# Seminar notes: a nanobody against a ParB/Sulfiredoxin domain-containing protein

Target, a ParB/Sulfiredoxin domain-containing protein from Actinomycetota (possibly one domain of it): MVAMVDFMSLEEQVDKDFTVARRRAWLRGLVRRVWGKAGGGKLLAFQEMRRSLGASGGIARGRSTVELERIVGSDGKSDWFDERFMPLRGLSRERWKRIDRALRLGAELPPVSLYKLGDAYFVRDGHHRVSVARFHGAEWIDAEVTEFWSPRAPEAPAPAREHPTGAATALAL

Starting binder, a nanobody (VHH) of 115 residues: EVQLVESGGGLVQTGDSLRLSCAASGSISNFAVTAWFRQAPGKQRELVARVRPGLPPLYADFAKVRFTISRDTAKQTVYLQMSSLRPEDTAVYYCAVISADYEYWGQGTQVTVSS

Numbering runs sequentially along each chain. Both the structures and the binding effects are computed, and no experiment has tested them.

The site is a helix of the target and the loop that follows it. The helix offers Arg98, Ile99, Arg101, Ala102, Arg104 and Leu105; the loop runs from Gly106 to Pro111. Nearby lie Ser9, Leu10 and Glu12. So the binder meets a greasy patch around Leu105, a negative charge at Glu108, prolines beyond it, and positive arginines on the helix.

In the starting binder, CDR1 brings Phe31 to Glu108 and Pro110, and Val33 to Leu105 and Ala107. In CDR2, Arg50 reaches Leu105, Arg52 pairs with Glu108, and Leu55 rests on Gly106. In CDR3, Ile98 meets Ala102 and Leu105, the backbone of Ala100 bonds to Arg98, and Glu103 pairs with the target's Arg101. This design is the first incumbent; each variant below changes whichever design is the incumbent at that point.

Variant 1. Judged against the incumbent, the Val33→Tyr/Ala100→Tyr variant's hold on the target is predicted to be much looser. Val33 sits against Leu105 and Ala107, and Ala100 bonds to Arg98 through its backbone. The model places neither tyrosine with confidence. Both are far bulkier than what they replace, so crowding is a plausible reason. The incumbent stays.

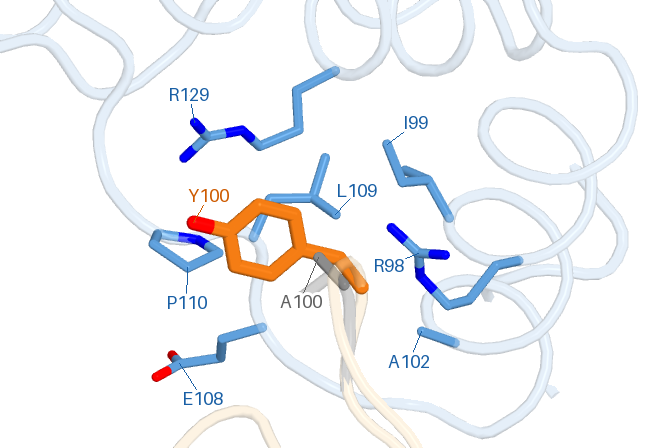
Close-up of Ala100→Tyr laid onto the earlier design's pose, with the old side chain gray, the new one orange, and target residues including Arg98, Ile99 and Pro110 blue. Dashes in these pictures mark polar contacts in a single prediction; some don't hold up in repeat predictions, and the text doesn't count them.

Variant 2. Once Phe31→Met/Arg50→Lys/Arg52→Lys is made, the binder is expected to grip the target more loosely than the incumbent does. Met31 keeps its predecessor's contacts with Glu108 and Pro110. Lys50 still bonds to the backbone of Leu105 but no longer rests on that residue, and Leu47 also leaves it. Lys52 keeps the salt bridge with Glu108 but gives up Gly106 and Ala107. Thinner cover over Leu105 may be the cost, though three substitutions share it. The incumbent stays.

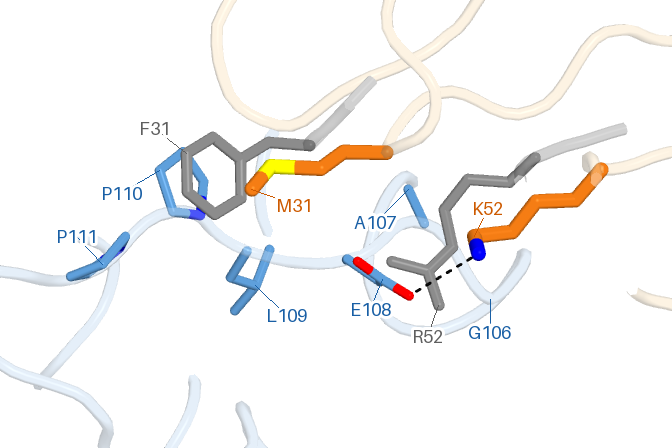
Close-up of Phe31→Met and Arg52→Lys, with target residues Gly106 to Pro111 drawn.

Variant 3. Arg50→Leu/Arg52→Asn/Ala100→Trp: binding is predicted to deteriorate sharply versus the incumbent. The two arginines had bonded to the backbones of Leu105 and Gly106, and Arg52 had also paired with Glu108. None of the three new side chains is placed with confidence. Neither Leu nor Asn carries a charge to answer Glu108, which may be part of the loss; the bulk of Trp100 may be another. The incumbent stays.

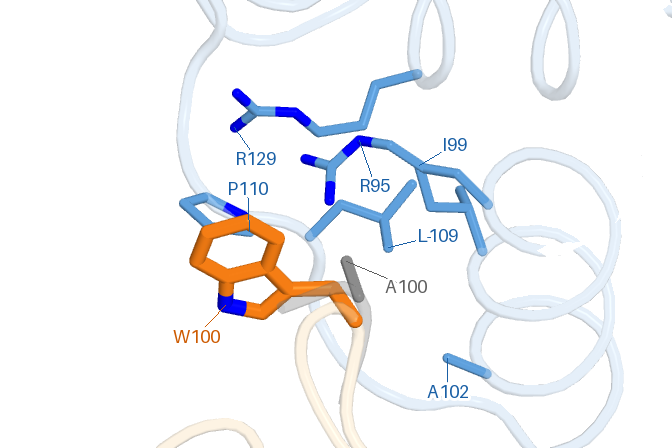
Close-up of Ala100→Trp, with target residues including Ile99, Ala102, Leu109 and Pro110 drawn.

Variant 4. According to the prediction, the Phe31→Ile variant binds the target better than the incumbent. Ile31, in CDR1, keeps the backbone hydrogen bond with Glu108 and still lies against Glu108 and Pro110. Elsewhere, Arg52 even loses its touch on Ala107. The contacts therefore don't explain the gain. This variant becomes the new incumbent.

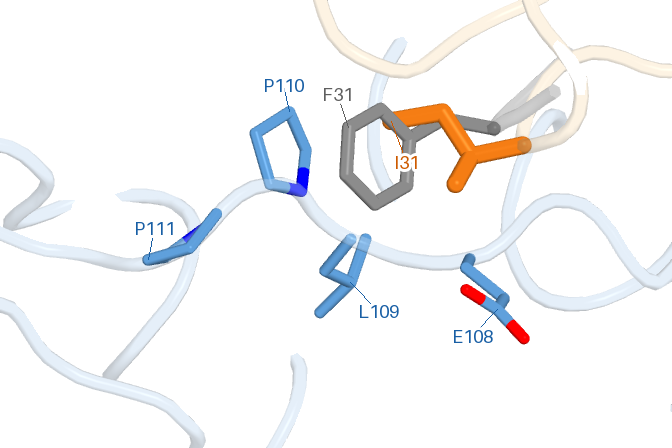
Close-up of Phe31→Ile, with target residues Glu108, Leu109, Pro110 and Pro111 drawn.

Variant 5. Judged against the incumbent, the Arg50→Lys/Arg52→Met variant's hold on the target is predicted to be much looser. Arg50 had bonded to the backbone of Leu105; Arg52 had bonded to that of Gly106 and paired with Glu108. Neither replacement has a trustworthy position in the model. Met52 has no charge to offer Glu108, a likely contributor, although Lys50 changes alongside it. The incumbent stays.

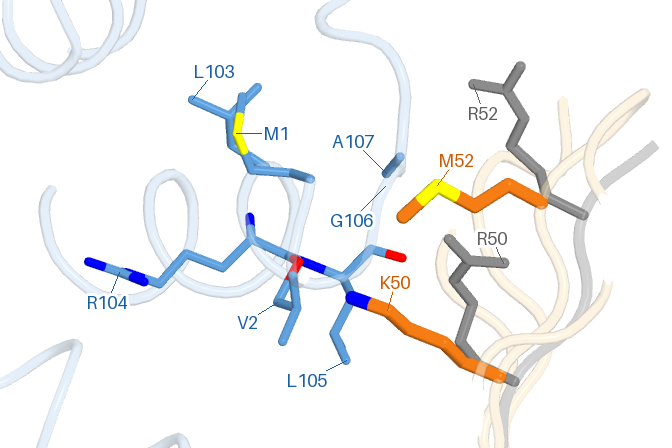
Close-up of Arg52→Met and Arg50→Lys laid onto the earlier design's pose, with target residues including Leu105, Gly106 and Ala107 drawn.

Variant 6. Once Leu55→Phe/Ser99→His is made, the binder is expected to grip the target far more loosely than the incumbent does. Leu55 had rested on Gly106, while Ser99, in CDR3, had only grazed Arg98, Ala102 and Ala107. The model is unsure where either new side chain goes. Both are larger, so a lack of room is possible, but the pair cannot be separated. The incumbent stays.

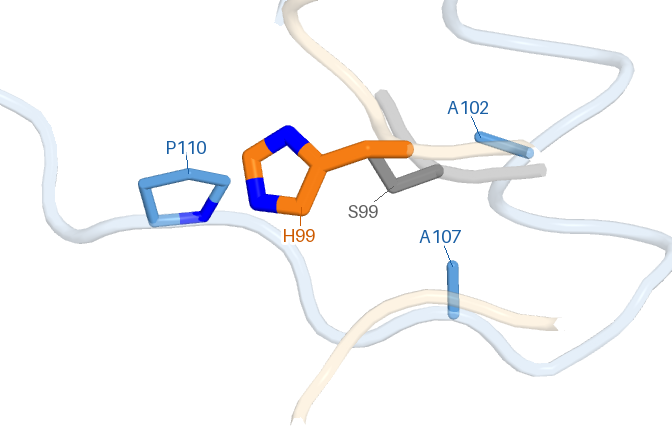
Close-up of Ser99→His, with target residues Ala102, Ala107 and Pro110 drawn.

Variant 7. Arg52→Lys: binding is predicted to hold steady versus the incumbent. Lys52 gives up the hydrogen bond to the backbone of Gly106, yet keeps the salt bridge with Glu108 and now lies against Gly106 and Ala107 too. Leu55 lets go of Gly106. The retained positive charge probably explains why so little changes. The incumbent stays.

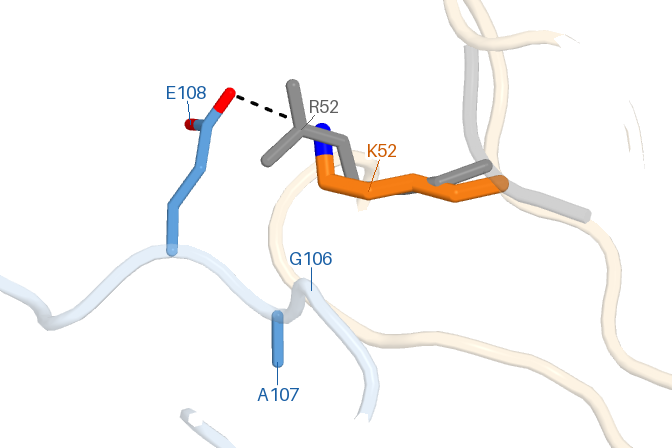
Close-up of Arg52→Lys, with target residues Gly106, Ala107 and Glu108 drawn.

Variant 8. According to the prediction, the Val33→Asp variant binds the target much worse than the incumbent. Val33 nestles against Leu105, Gly106 and Ala107; Asp33 finds no dependable place there. With a single substitution, the loss belongs to this position. A likely reason is that a charged side chain is a poor match for so apolar a surface. The incumbent stays.

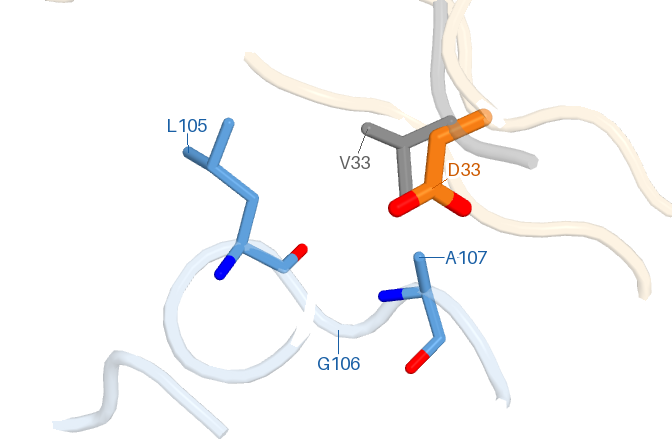
Close-up of Val33→Asp laid onto the earlier design's pose, with target residues Leu105, Gly106 and Ala107 drawn.

Variant 9. Judged against the incumbent, the Leu55→Ser/Asp101→Asn variant's hold on the target is predicted to be much looser. Ser55 keeps no lasting contact where Leu55 had touched Gly106, and Val33 also leaves Gly106. Asn101, in CDR3, brushes Arg98 and Pro110 just as Asp101 did. These are small changes for so large a drop, and the contacts don't account for it. The incumbent stays.

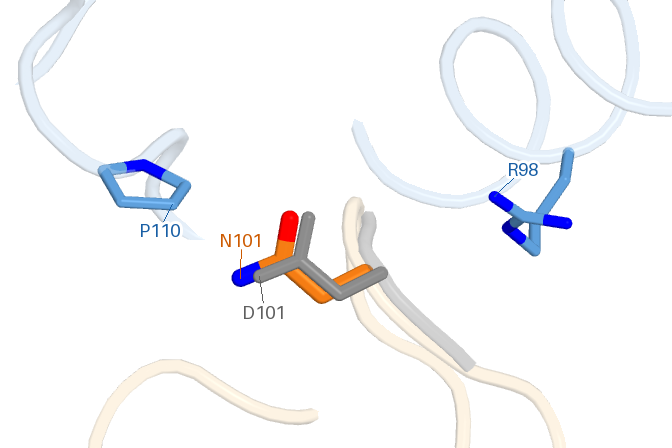
Close-up of Asp101→Asn, with target residues Arg98 and Pro110 drawn.

Variant 10. Once Val33→Ile/Ser99→Thr/Tyr102→Ile is made, the binder is expected to grip the target far more loosely than the incumbent does. Ile33 keeps Leu105 and Ala107 but not Gly106; Thr99 grazes only Ala102; Ile102 brushes Arg98, as Tyr102 did. Ala100 gains Leu109. The greater damage is at a distance: Ile31 loses its backbone bond with Glu108 and its place on Pro110, and Arg52 loses its salt bridge. Losing that hold on Glu108 probably matters, whichever substitution causes it. The incumbent stays.

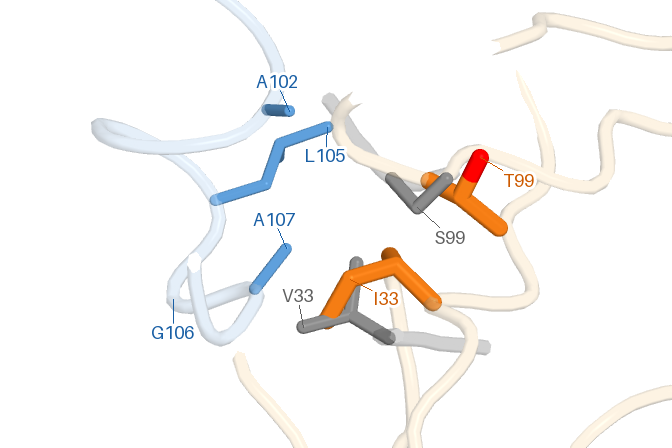
Close-up of Val33→Ile and Ser99→Thr, with target residues Ala102, Leu105, Gly106 and Ala107 drawn.

Variant 11. Ala32→Gly/Asp101→Ser/Tyr102→Arg: binding is predicted to deteriorate sharply versus the incumbent. The originals touch the target only lightly, Ala32 at Ala107, Asp101 at Arg98 and Pro110, and Tyr102 at Arg98. None of the replacements settles reliably. Arg102 would bring positive charge towards the target's own Arg98, and that repulsion may contribute. The incumbent stays.

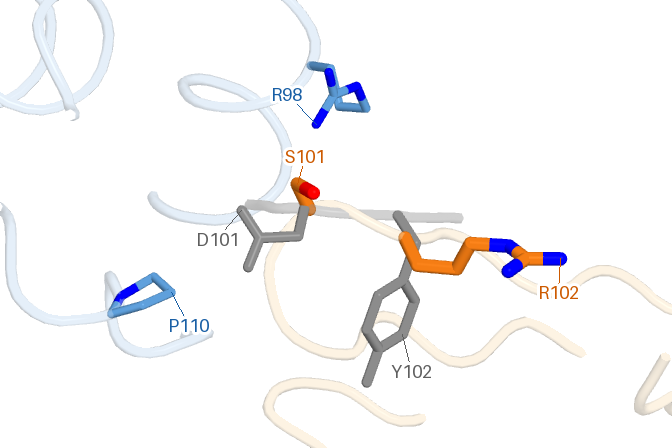
Close-up of Asp101→Ser and Tyr102→Arg laid onto the earlier design's pose, with target residues Arg98 and Pro110 drawn.

Variant 12. According to the prediction, the Ser99→His/Tyr102→Ser variant binds the target much worse than the incumbent. His99 grazes only Ala102, and Ser102 loses touch with Arg98. Next door, Ala100 gives up its backbone bond to Arg98 and its contact with Ile99, gaining Leu109 instead; Leu55 leaves Gly106. The bulkier His99 may disturb this part of CDR3, but Ser102 could share the blame. The incumbent stays.

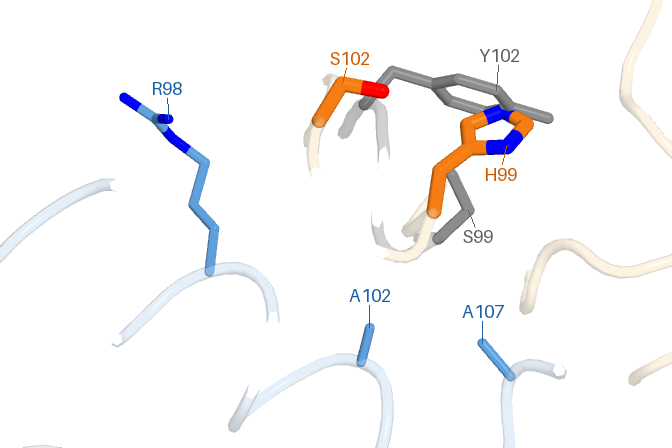
Close-up of Ser99→His and Tyr102→Ser, with target residues Arg98, Ala102 and Ala107 drawn.

Variant 13. Judged against the incumbent, the Asp101→Leu variant's hold on the target is predicted to be neither firmer nor looser. Leu101 settles against Pro110, apolar on apolar, and Ala100 picks up Arg129. Meanwhile Val33 leaves Gly106, and framework residue Gln44 drops its hydrogen bond to Ser9. Gains and losses may simply offset each other. The incumbent stays.

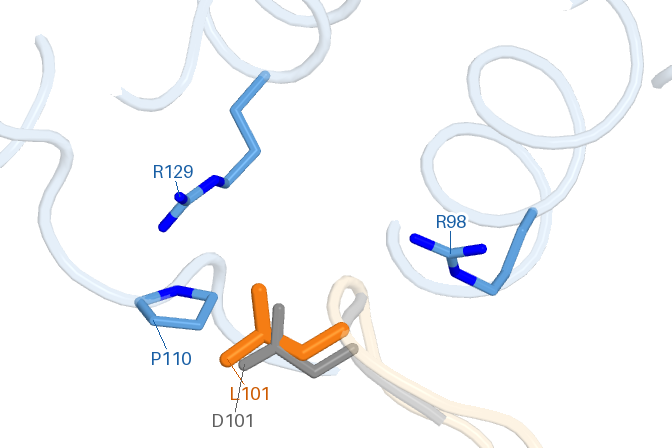
Close-up of Asp101→Leu, with target residues Arg98, Pro110 and Arg129 drawn.

Variant 14. Once Arg52→Lys/Leu58→Trp/Tyr102→Gly is made, the binder is expected to grip the target far more loosely than the incumbent does. Leu58, in CDR2, had just brushed Ala3, and Tyr102 had brushed Arg98. All three new residues lack a reliable position. Lys52 alone held steady, so suspicion falls on bulky Trp58, on Gly102, which has no side chain, or on the combination. The incumbent stays.

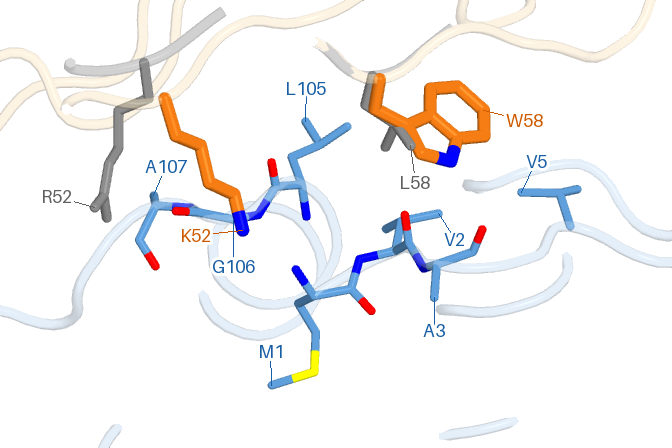
Close-up of Arg52→Lys and Leu58→Trp laid onto the earlier design's pose, with target residues including Ala3, Leu105 and Gly106 drawn.

Variant 15. Arg52→Lys/Asp101→Glu: binding is predicted to improve over the incumbent. Lys52 again keeps its salt bridge with Glu108 and lies along Gly106 and Ala107. Glu101 now rests on Pro110, which Asp101 only grazed, and Gln44 meets Glu11. Val33 and Leu55 both leave Gly106. Since Lys52 alone changed little, the longer Glu101 may be what helps, but it is not tested by itself. This variant becomes the new incumbent.

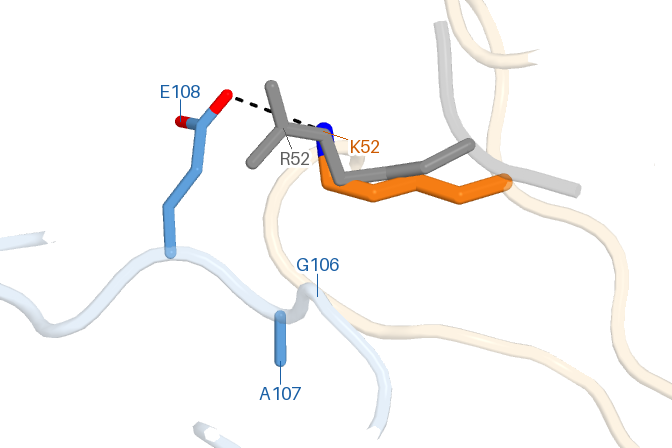
Close-up of Arg52→Lys, with target residues Gly106, Ala107 and Glu108 drawn.

Variant 16. According to the prediction, the Ser99→Leu variant binds the target much worse than the incumbent. Leu99 holds no lasting contact. Ile31 loses its backbone bond with Glu108 and its place on Pro110, while Lys52 leaves Glu108 and bonds to the backbone of Gly106 instead. Here the substitution stands alone, so position 99 is responsible; Leu is probably too large for this spot. The incumbent stays.

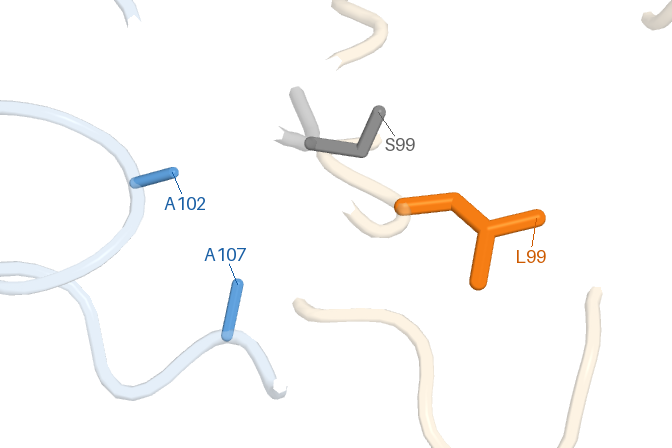
Close-up of Ser99→Leu, with target residues Ala102 and Ala107 drawn.

Variant 17. Judged against the incumbent, the Ile98→Asn/Glu101→Ala/Glu103→Trp variant's hold on the target is predicted to be much looser. Ile98 had filled in against Ala102 and Leu105, Glu101 had rested on Pro110, and Glu103 had paired with the target's Arg101. No replacement is confidently placed. Polar Asn98 suits a greasy patch poorly, and Trp103 cannot form a salt bridge; either could weigh here. The incumbent stays.

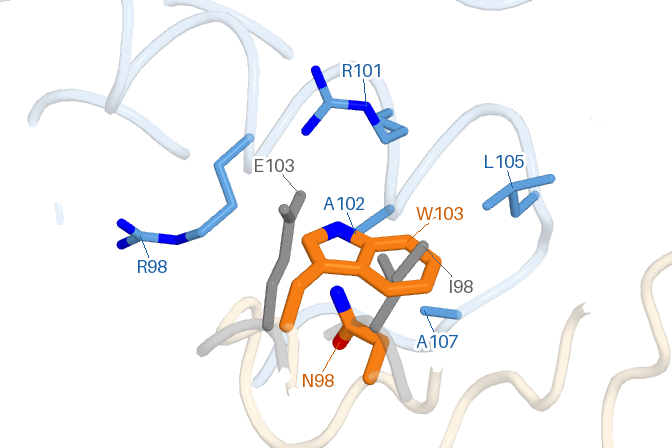
Close-up of Glu103→Trp and Ile98→Asn laid onto the earlier design's pose, with target residues including Arg98, Arg101, Ala102 and Leu105 drawn.

Variant 18. Once Asn30→Ser/Ile31→Trp/Thr34→Glu is made, the binder is expected to grip the target more tightly than the incumbent does. Trp31 keeps the backbone bond with Glu108 and the contact with Pro110, and adds Pro111. Ser30 now grazes Glu108, Glu34 touches nothing lasting, and Lys52 leaves Gly106. Trp31's broad apolar surface against the prolines is a likely help, but the three substitutions are not separated. This variant becomes the new incumbent.

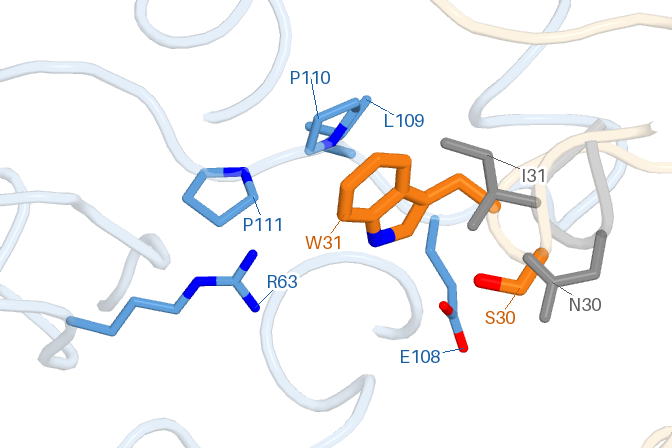
Close-up of Ile31→Trp and Asn30→Ser, with target residues including Glu108, Pro110 and Pro111 drawn.

The best design overall is therefore the last one, carrying Ser30, Trp31, Glu34, Lys52 and Glu101, and it is predicted to bind far better than the starting binder: EVQLVESGGGLVQTGDSLRLSCAASGSISSWAVEAWFRQAPGKQRELVARVKPGLPPLYADFAKVRFTISRDTAKQTVYLQMSSLRPEDTAVYYCAVISAEYEYWGQGTQVTVSS

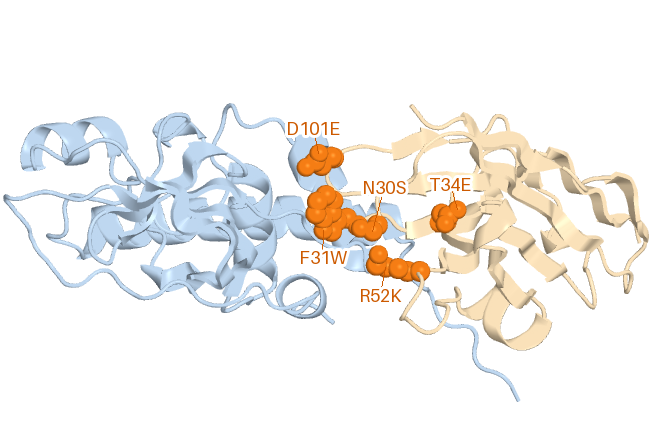
The whole final complex, with the target pale blue, the binder pale orange, and the side chains that differ from the start shown as orange spheres.

What does this target want from a binder? The predictions favor an apolar side chain at position 31, beside Glu108 and the prolines. Ile beats Phe there in a clean comparison, and Trp appears in the best design, though with company. Around Leu105, they favor keeping Val33 and Ile98 apolar: Asp33 alone is costly, while Asn98 is tested only in a group. Leu47 also covers Leu105 but is never varied.

Position 52 should stay positive to face Glu108; Lys serves about as well as Arg, and the uncharged choices fall in groups that lose. Arg50 is best kept, since every group that changes it does worse. Glu103 answers the target's Arg101, and its one replacement, also in a group, fares badly.

In CDR3, keep Ser99 small; Leu alone is costly, and the groups with His or Thr lose too. Ala100 probably also wants to stay small. Position 101 is more forgiving: Leu is neutral, and Glu sits in a winning pair. Finally, be wary of changing Leu55, Leu58 or Tyr102. Their contacts are slight, yet every group that alters them is predicted to lose, for reasons the contacts leave open.